The target was a lipid/polyisoprenoid-binding YceI-like domain-containing protein from Flavobacteriaceae, with the sequence: MRTTFLTTFLVVVTLTLNAQSTWKLDLGHSSINFAVSHLVISETTGSFDQFDITATTGDNFNDPKFDVTIQTASINTKNSRRDDHLRADDFFGAEKYPNITFRSSSFEKTGEKTFALKGNLTIKGITKEVSFTGKLNGILKNDRGEKAGLKLTTTIDRTVFNVGKPGSASIGEEVEVTINLEMAKS

The starting design was a 90-residue helical minibinder: MTKEELKELIKEIVEEYEKLIAEEKEKLGENYDISEVRERVAKKYSGRELGRKLAYVIMDLLDFGFAPEVKNVDAIPGDLFKFILKASEV

Modelled complex:
């Protein structure tokens, strides 16, 4: 009778499914800014001061997918009465809708450093597809990691989201959005 | 409505709105409900000519800081006056 003890060396090959990398927002070096006209010839500008953005992308920052969450109550136009009204139900409704969200759906390079980013923007529970014109300013790589700088711009019709009344003579309906991002590879 | 009657109505709306805002801020701090105040003012003036719509136009100008001149009705420029009238018509 041969009792054979087969000692099997199990070689565990850990396959990382992360051909993708995750990039996190550097909030202190990033901004979400907007501008809207008032009384025809002037502009009101502001920002949302609290937000988070993650991106999942290939190694060359190729085909990134963005997930954005903005705290609605963080709206800041440097005028407390205006900010009170912008948080109210007839504008952003910040109590009922504490978050504005964006989830990208497509990324398309349009030039050497430029791209088009499409995705679903949700404001006040209303979801619409929006398109950003974007620029990848560069990727800084060093011993401490990698950082990407991006700029995105778009124009949004506030009335399709029920942010303020349509046909207001005092407040323009087109809102220019400028986003500057620094993101760090996790 | 005459121009002077409209100026007096604008003055009334401004005074009522600023009074109610100050009262609610004193009671509730920064968590006061500006939408509730705005509705109370609009309701108070809803029986006047242009009333409810004019109240909202004036309150918007005050809230957004677009035309602080409405706080002094004798200083309202003619083009702002025309804007207020046009914006208040339906």
């Amino acid at each position: 009778m041969r009792t054979t003890f087969l000692t099997t060396f199990l070689v565990v090959v850990t396959l990382t499914l992360n051909a993708q990398s995750t990039w996190k927002l550097d909030l202190g070096h990033s901004s979400i800014n907007f501008a809207v006209s008032h009384l025809v010839i002037s502009e009101t500008t502001g920002s949302f001061d609290q937000f988070d953005i993650t991106a999942t992308t290939g190694d060359n920052f190729n085909d990134p997918k963005f997930d954005v969450t903005i705290q609605t109550a963080s709206i800041n136009t440097k005028n407390s009465r205006r900010d009170d009204h912008l948080r109210a139900d007839d504008f952003f409704g910040a109590e009922k809708y504490p978050n504005i969200t964006f989830r990208s759906s497509s990324f398309e390079k349009t030039g050497e450093k430029t791209f088009a980013l499409k995705g679903n923007l949700t404001i006040k529970g209303i979801t619409k597809e929006v398109s950003f014109t974007g620029k990848l300013n560069g990727i800084l790589k060093n011993d401490r990691g990698e950082k990407a700088g991006l700029k995105l711009t778009t124009t949004i019709d506030r009335t399709v989201f029920n942010v303020g009344k349509p046909g207001s003579a005092s407040i323009g309906e087109e809102v220019e959005v400028t986003i500057n991002l620094e993101m760090a590879k996790s | 409505m005459t121009k002077e009657e409209l100026k007096e109505l604008i003055k009334e709306i401004v005074e009522e709105y600023e009074k109610l805002i100050a009262e609610e801020k004193e009671k509730l701090g920064e968590n006061y409900d500006i939408s509730e105040v705005r509705e109370r003012v609009a309701k108070k003036y809803s029986g006047r000519e242009l009333g409810r719509k004019l109240a909202y136009v004036i309150m918007d100008l005050l809230d957004f800081g677009f035309a602080p001149e409405v706080k002094n009705v004798d200083a309202i420029p003619g083009d702002l006056f025309k804007f207020i009238l046009k914006a208040s018509e339906v």

The site centred on a helical stretch of the target, S80 to L86, and on nearby residues including H38, L39, F91 and the loop from S168 to I171. From binder helix 3, F64 lay against target R82, H85, L86, F91 and I171, and its backbone hydrogen-bonded to R82. Its neighbour D63 formed a salt bridge with target R81, a hydrogen bond to H85 and a backbone-to-backbone hydrogen bond with R82.

Around this pair, binder E18, I21, Y32, I34 and R38 met the target helix, while binder F66 and F83 covered the surface around target L39 and S170. All structures and outcomes described here were computed, and none was tested by experiment. Every mutation was made in the binder, and each trial was compared with its parent, the best design up to that point.

Trial 1 combined I21V with F64L and scored far below the parent. Binder I21 had rested against target R81, and F64 had occupied the middle of the site, but the variant had no reliable placement on the target. Both mutations kept a hydrophobic side chain while shrinking it. Leucine may have been too small to span the surface covered by the ring, although the valine could also have contributed.

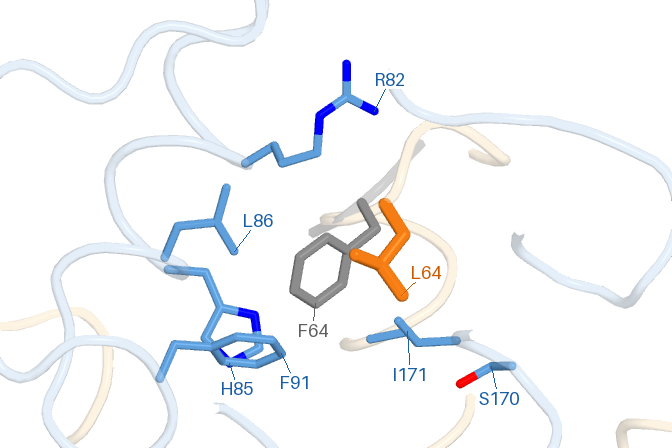
F64L is shown with the old side chain in gray, the new one in orange, and target R82, H85, L86, F91, S170 and I171 in blue. Only one of the repeated predictions is pictured each time, with dashes for its possible hydrogen bonds; some don't hold up in repeat predictions, and the text doesn't count them.

In trial 2, the predicted effect of R38K and F64Y was strongly negative. Both original residues had touched target H85, and no convincing complex emerged without them. Tyrosine preserved the ring but added a hydroxyl, which may have lacked room or a polar partner near target L86, F91 and I171. Lysine preserved the charge but gave up arginine's flat guanidinium group.

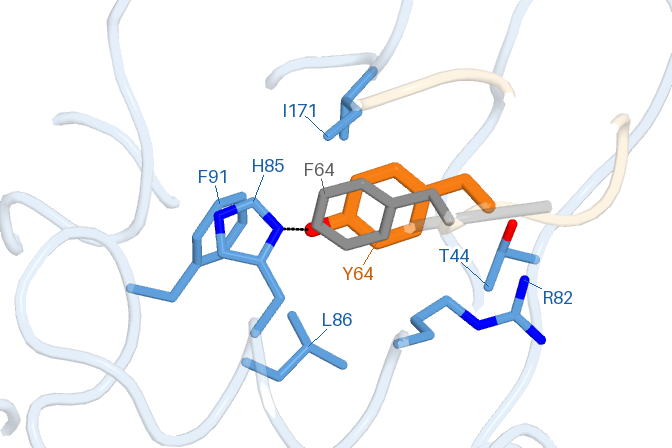
F64Y is shown among target T44, R82, H85, L86, F91 and I171.

Trial 3 introduced K19R, I21L and I34S, and the variant scored above the parent. Position 19 had no stable target contact before or after. Binder L21 only grazed target R81, and S34 only brushed D84, H85 and A88, whereas the isoleucines had packed more closely. Meanwhile, binder D33 settled against target A88 and D89 and hydrogen-bonded to the D89 backbone, and binder Y32 lost its hydrogen bond to target D84. The small serine may have let the adjoining loop reseat, but its share was not isolated. All three mutations were carried forward.

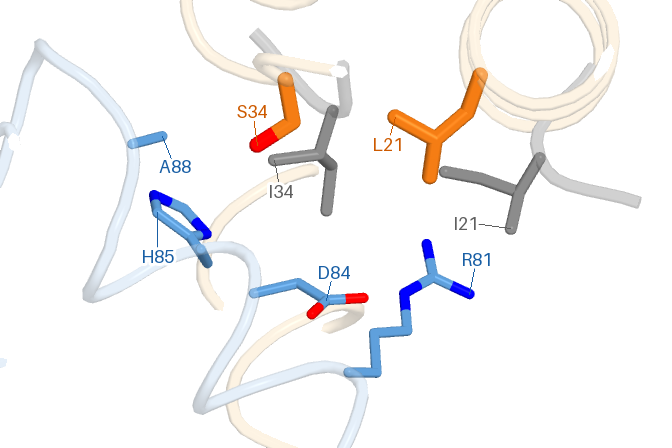
I34S and I21L are shown beside target R81, D84, H85 and A88.

With L62Y and F66L, trial 4 fell far below this new parent. Binder L62 had made only glancing contact with target R81, while F66 had lain against H38 and L39. The variant's binding mode was uncertain, so either the loss of the loop's aromatic ring or the added bulk on helix 3 could have been responsible.

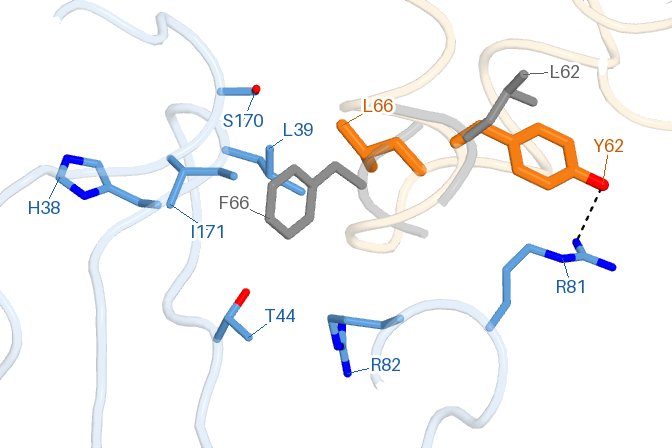
F66L and L62Y appear with target H38, L39, T44, R81, R82, S170 and I171.

Trial 5 made D33L, Y56D and F66H, with a large negative predicted effect. No dependable arrangement replaced the contacts of binder D33 with target A88 and D89, of Y56 with target K165, or of F66 with target H38 and L39. Histidine is smaller and more polar than phenylalanine and may have suited that last patch poorly, but the other two mutations also changed polarity sharply.

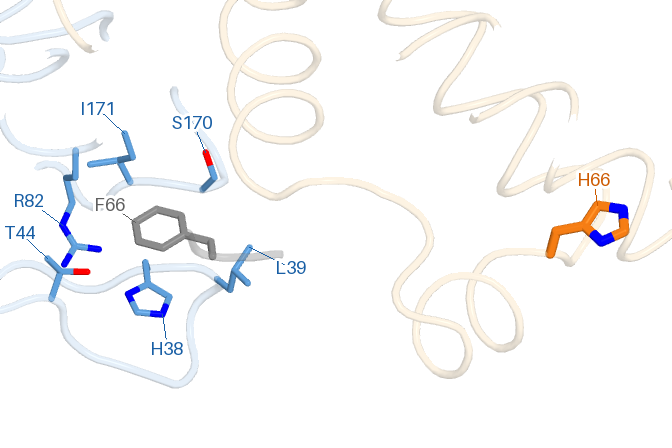
F66H is overlaid on the parent's pose, near target H38, L39, T44, R82, S170 and I171.

E18R, D63G and F64I, tested in trial 6, scored far below the parent. Binder E18 and D63 had both formed salt bridges with target R81, so the mutations removed its acidic partners and put a positive charge nearby. Glycine and the β-branched isoleucine may also have weakened helix 3. Any of these changes could explain why the variant found no clear position on the target.

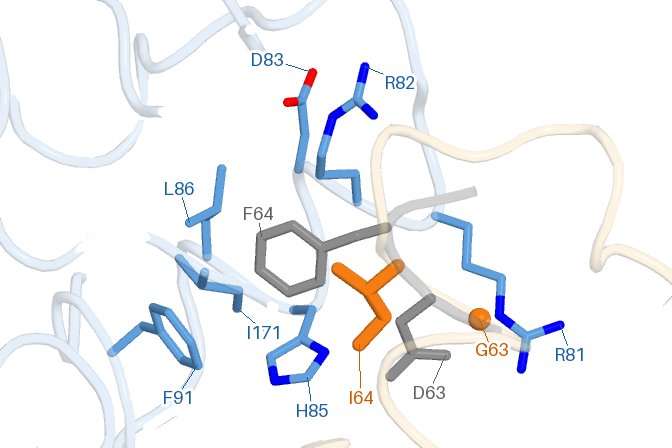
F64I and D63G are overlaid on the parent's pose, with target R81, R82, D83, H85, L86, F91 and I171.

Trial 7 paired D60N with F83M, and the predicted effect was again strongly negative. Binder D60 had only skimmed target H85, S168, S170 and I171, while F83 had packed against L39 and A169. The complex could no longer be modelled with confidence. Flexible methionine may have been a poor substitute for the ring, or the acid may have mattered more than its light contacts suggested.

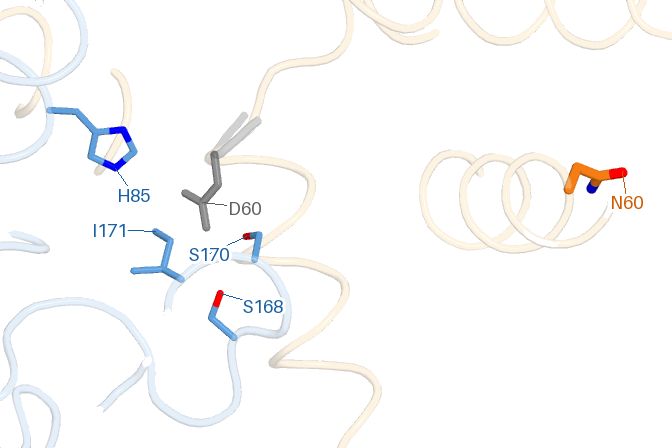
D60N is superimposed on the parent's pose beside target H85, S168, S170 and I171.

In trial 8, Y56P and F83V put the design far below the parent. The old side chains had met target K165 and the L39 and A169 patch, respectively, and the variant had no trustworthy pose. Proline lacks the backbone NH needed within a helix and probably disturbed helix 3, while valine offered much less reach than phenylalanine.

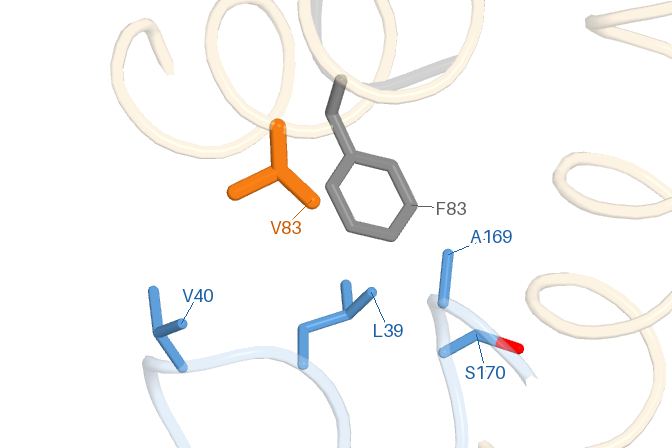
F83V is shown near target L39, V40, A169 and S170.

Trial 9, carrying E26R and D63N, also scored far below the parent and gave no well-defined complex. Binder E26 had made no lasting target contact, whereas D63 had engaged target R81, R82 and H85. Asparagine has nearly the shape of aspartate but cannot form a salt bridge, which suggested that the charge facing R81 mattered. An indirect effect of the charge reversal at position 26 remained possible.

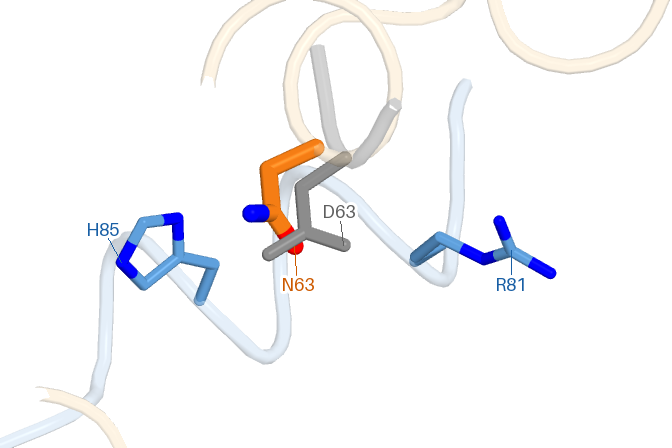
D63N is shown with target R81 and H85.

The predicted effect of F64P and F83L in trial 10 was large and negative. The mutations removed the ring beside target H85, L86 and F91 and the ring on target L39 and A169, and the binder's placement became uncertain. Proline may additionally have distorted the backbone that had hydrogen-bonded to target R82.

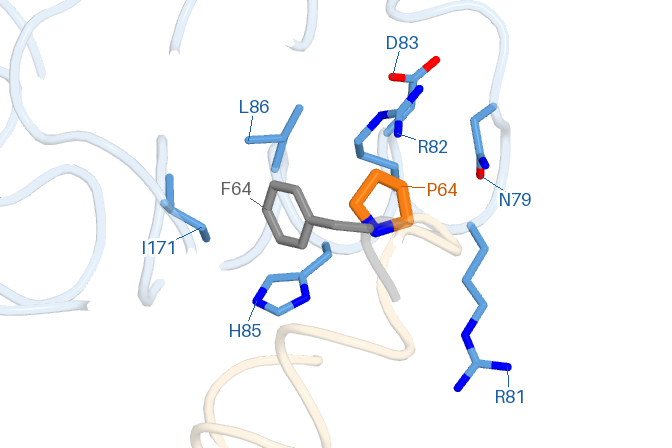
F64P is overlaid on the parent's pose, among target N79, R81, R82, D83, H85, L86 and I171.

Trial 11 brought together Y56R, L61Y and F64D, and scored far below the parent. Binder Y56 had touched target K165, and L61 had touched target L39, but the new contacts could not be reliably assigned. A carboxylate at position 64 would be costly to strip of water beside target L86, F91 and I171, making F64D a plausible but unproven cause.

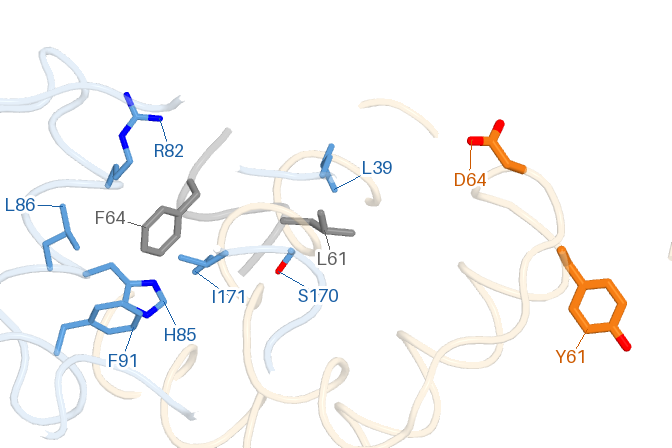
F64D and L61Y are superimposed on the parent's pose, with target L39, R82, H85, L86, F91, S170 and I171.

For Y32F and L50E in trial 12, the predicted effect was positive. Both positions lay in binder loops, and neither held a steady target contact before or after, so the contacts did not explain the gain. Both mutations passed into the next parent.

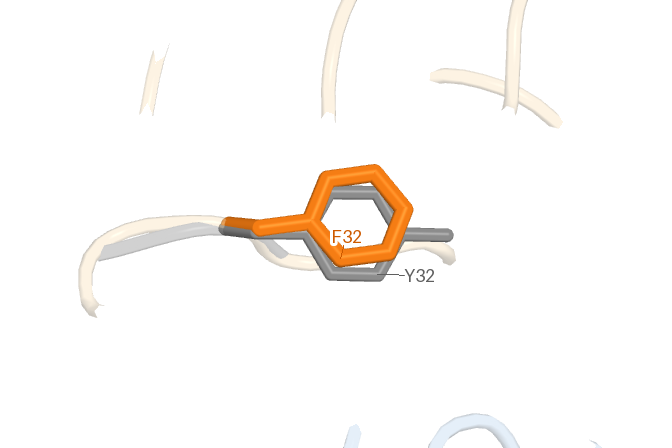
Y32F is shown with no target residue close enough to be drawn.

Trial 13 changed three consecutive residues of helix 3, through L61M, L62F and D63Y, and scored far below its parent. Binder L61 had lightly touched target L39 and S170, and L62 had grazed target R81, while D63 had been closely bonded to the target helix. No credible pose remained. Replacing that compact acid with a bulky neutral ring was the likeliest cause, though it was not tested alone.

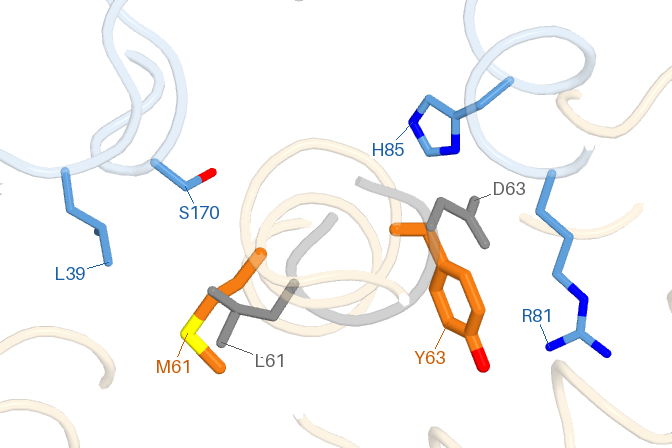
D63Y and L61M appear beside target L39, R81, H85 and S170.

In trial 14, E18L with D60E scored above the parent. Where binder D60 had scarcely reached the target, E60 hydrogen-bonded to target S168 and S170 and packed against I171. The extra methylene apparently brought the carboxylate within range of the serines. Binder position 18 exchanged its salt bridge with target R81 for nonpolar packing on the same residue.

Elsewhere, binder L21 closed onto target R81, F32 met target D84, and S34 hydrogen-bonded to the D84 backbone. Binder Y56 left target K165, and D63 lost its backbone hydrogen bond with target R82. The gain belonged to the two mutations jointly, and both were kept.

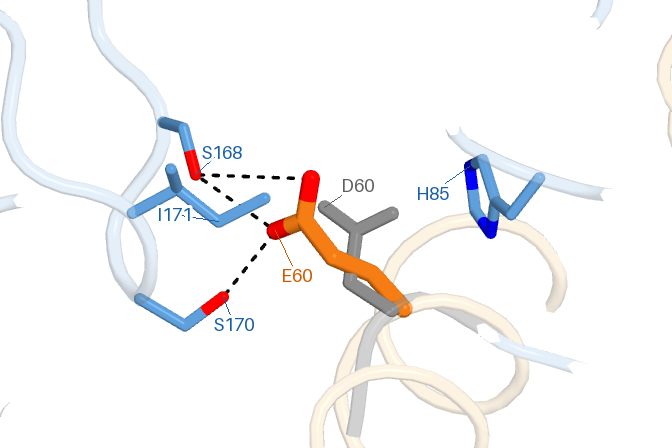
D60E is shown with target H85, S168, S170 and I171.

Trial 15 tested E60K and F66I, whose predicted effect was strongly negative. In the parent, binder E60 had bonded to the target's serine loop and F66 had covered target H38, S170 and I171. The variant could not be placed securely. Lysine cannot accept hydrogen bonds as a carboxylate does, and isoleucine lacks a flat face, so both may have loosened the hold on the same loop.

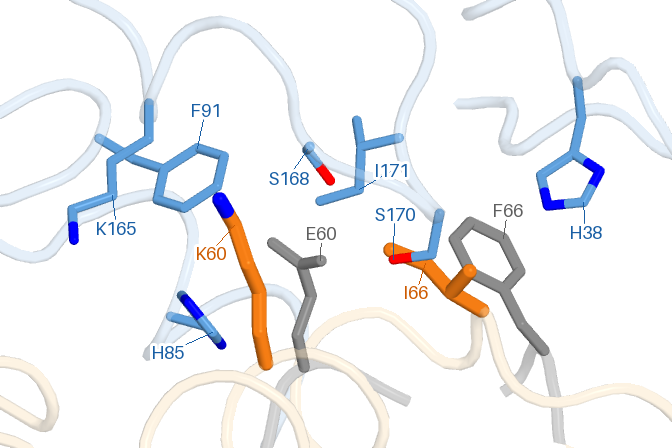
E60K and F66I are overlaid on the parent's pose, near target H38, H85, F91, K165, S168, S170 and I171.

L21E and E60D left trial 16 far below the parent. Binder E21 formed a salt bridge with target R81 in place of leucine's packing, while D60 lost the serine hydrogen bonds and merely brushed target H85 and S170. Also lost were the packing of binder L18 on target R81, that of F32 on target D84, and a hydrogen bond from the binder's L62 backbone to R81. The new ion pair apparently did not repay the shorter reach and reduced packing.

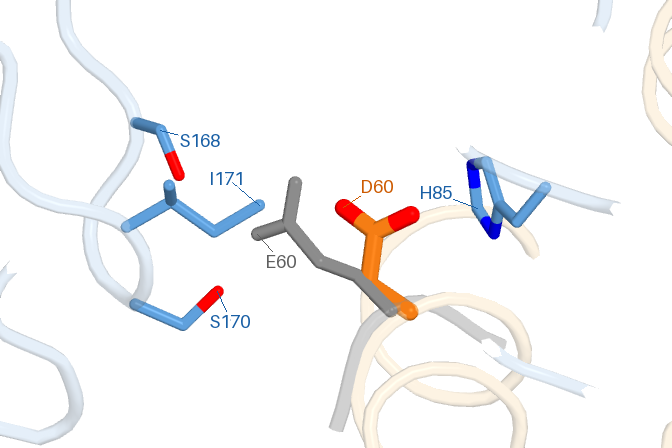
E60D is shown beside target H85, S168, S170 and I171.

Trial 17 combined D33Y with E60D and scored far below the parent, with no settled binding mode. Binder D33 had sat close to the like-charged target D89, yet it had also hydrogen-bonded to that residue's backbone and packed against A88. Any relief of repulsion by tyrosine seemed outweighed by its bulk, by the loss of those contacts or by the shorter acid at position 60.

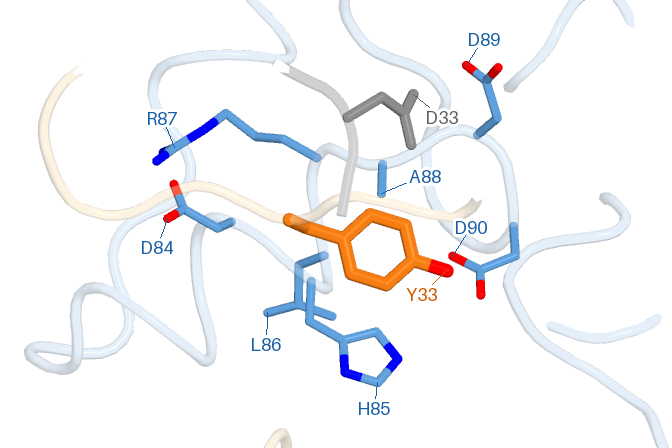
D33Y is superimposed on the parent's pose, alongside target residues D84 through D90.

In trial 18, E60Q and F64L had a large negative predicted effect. Neither the hydrogen bonds to target S168 and S170 nor the central packing could be confirmed, because the pose was unreliable. Glutamine retained glutamate's length without its charge, but F64L had also featured in the steep drop of trial 1, so the need for that charge remained unresolved.

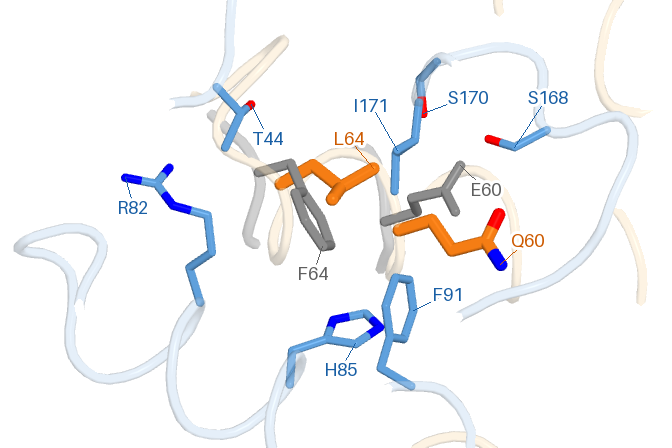
F64L and E60Q appear with target T44, R82, H85, F91, S168, S170 and I171.

The best design overall came from trial 14. It carried E18L, K19R, I21L, Y32F, I34S, L50E and D60E, scored far above the starting design, and had a confidently predicted interface.

Its sequence was: MTKEELKELIKEIVEEYLRLLAEEKEKLGENFDSSEVRERVAKKYSGREEGRKLAYVIMELLDFGFAPEVKNVDAIPGDLFKFILKASEV

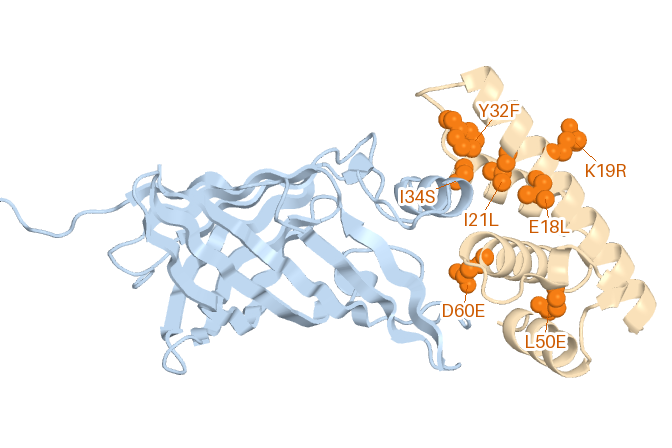
The whole final complex is shown with the target in pale blue, the binder in pale orange and the side chains that differ from the start as orange spheres.

For this target, the predictions favored a binder anchored through helix 3. That meant phenylalanine at position 64 against target R82, H85, L86, F91 and I171, aspartate at 63 facing target R81 and H85, and glutamate at 60, long enough to reach target S168 and S170. Phenylalanines at binder positions 66 and 83 extended the cover over target H38 and A169 to I171.

At the rim, the favored design placed leucines at 18 and 21 against target R81, and K25, F32 and S34 around target D84. Binder D33 met the backbone of target D89, and binder R38 linked target H85 with D90.

Because mutations always came in groups, each single-position preference was an inference. With that limit, the predictions argued against replacing the phenylalanines at 64, 66 and 83, even conservatively, against removing the acid at 33 or 63, and against putting proline in helix 3. At position 60, they favored keeping glutamate over shortening it, neutralizing it or reversing its charge.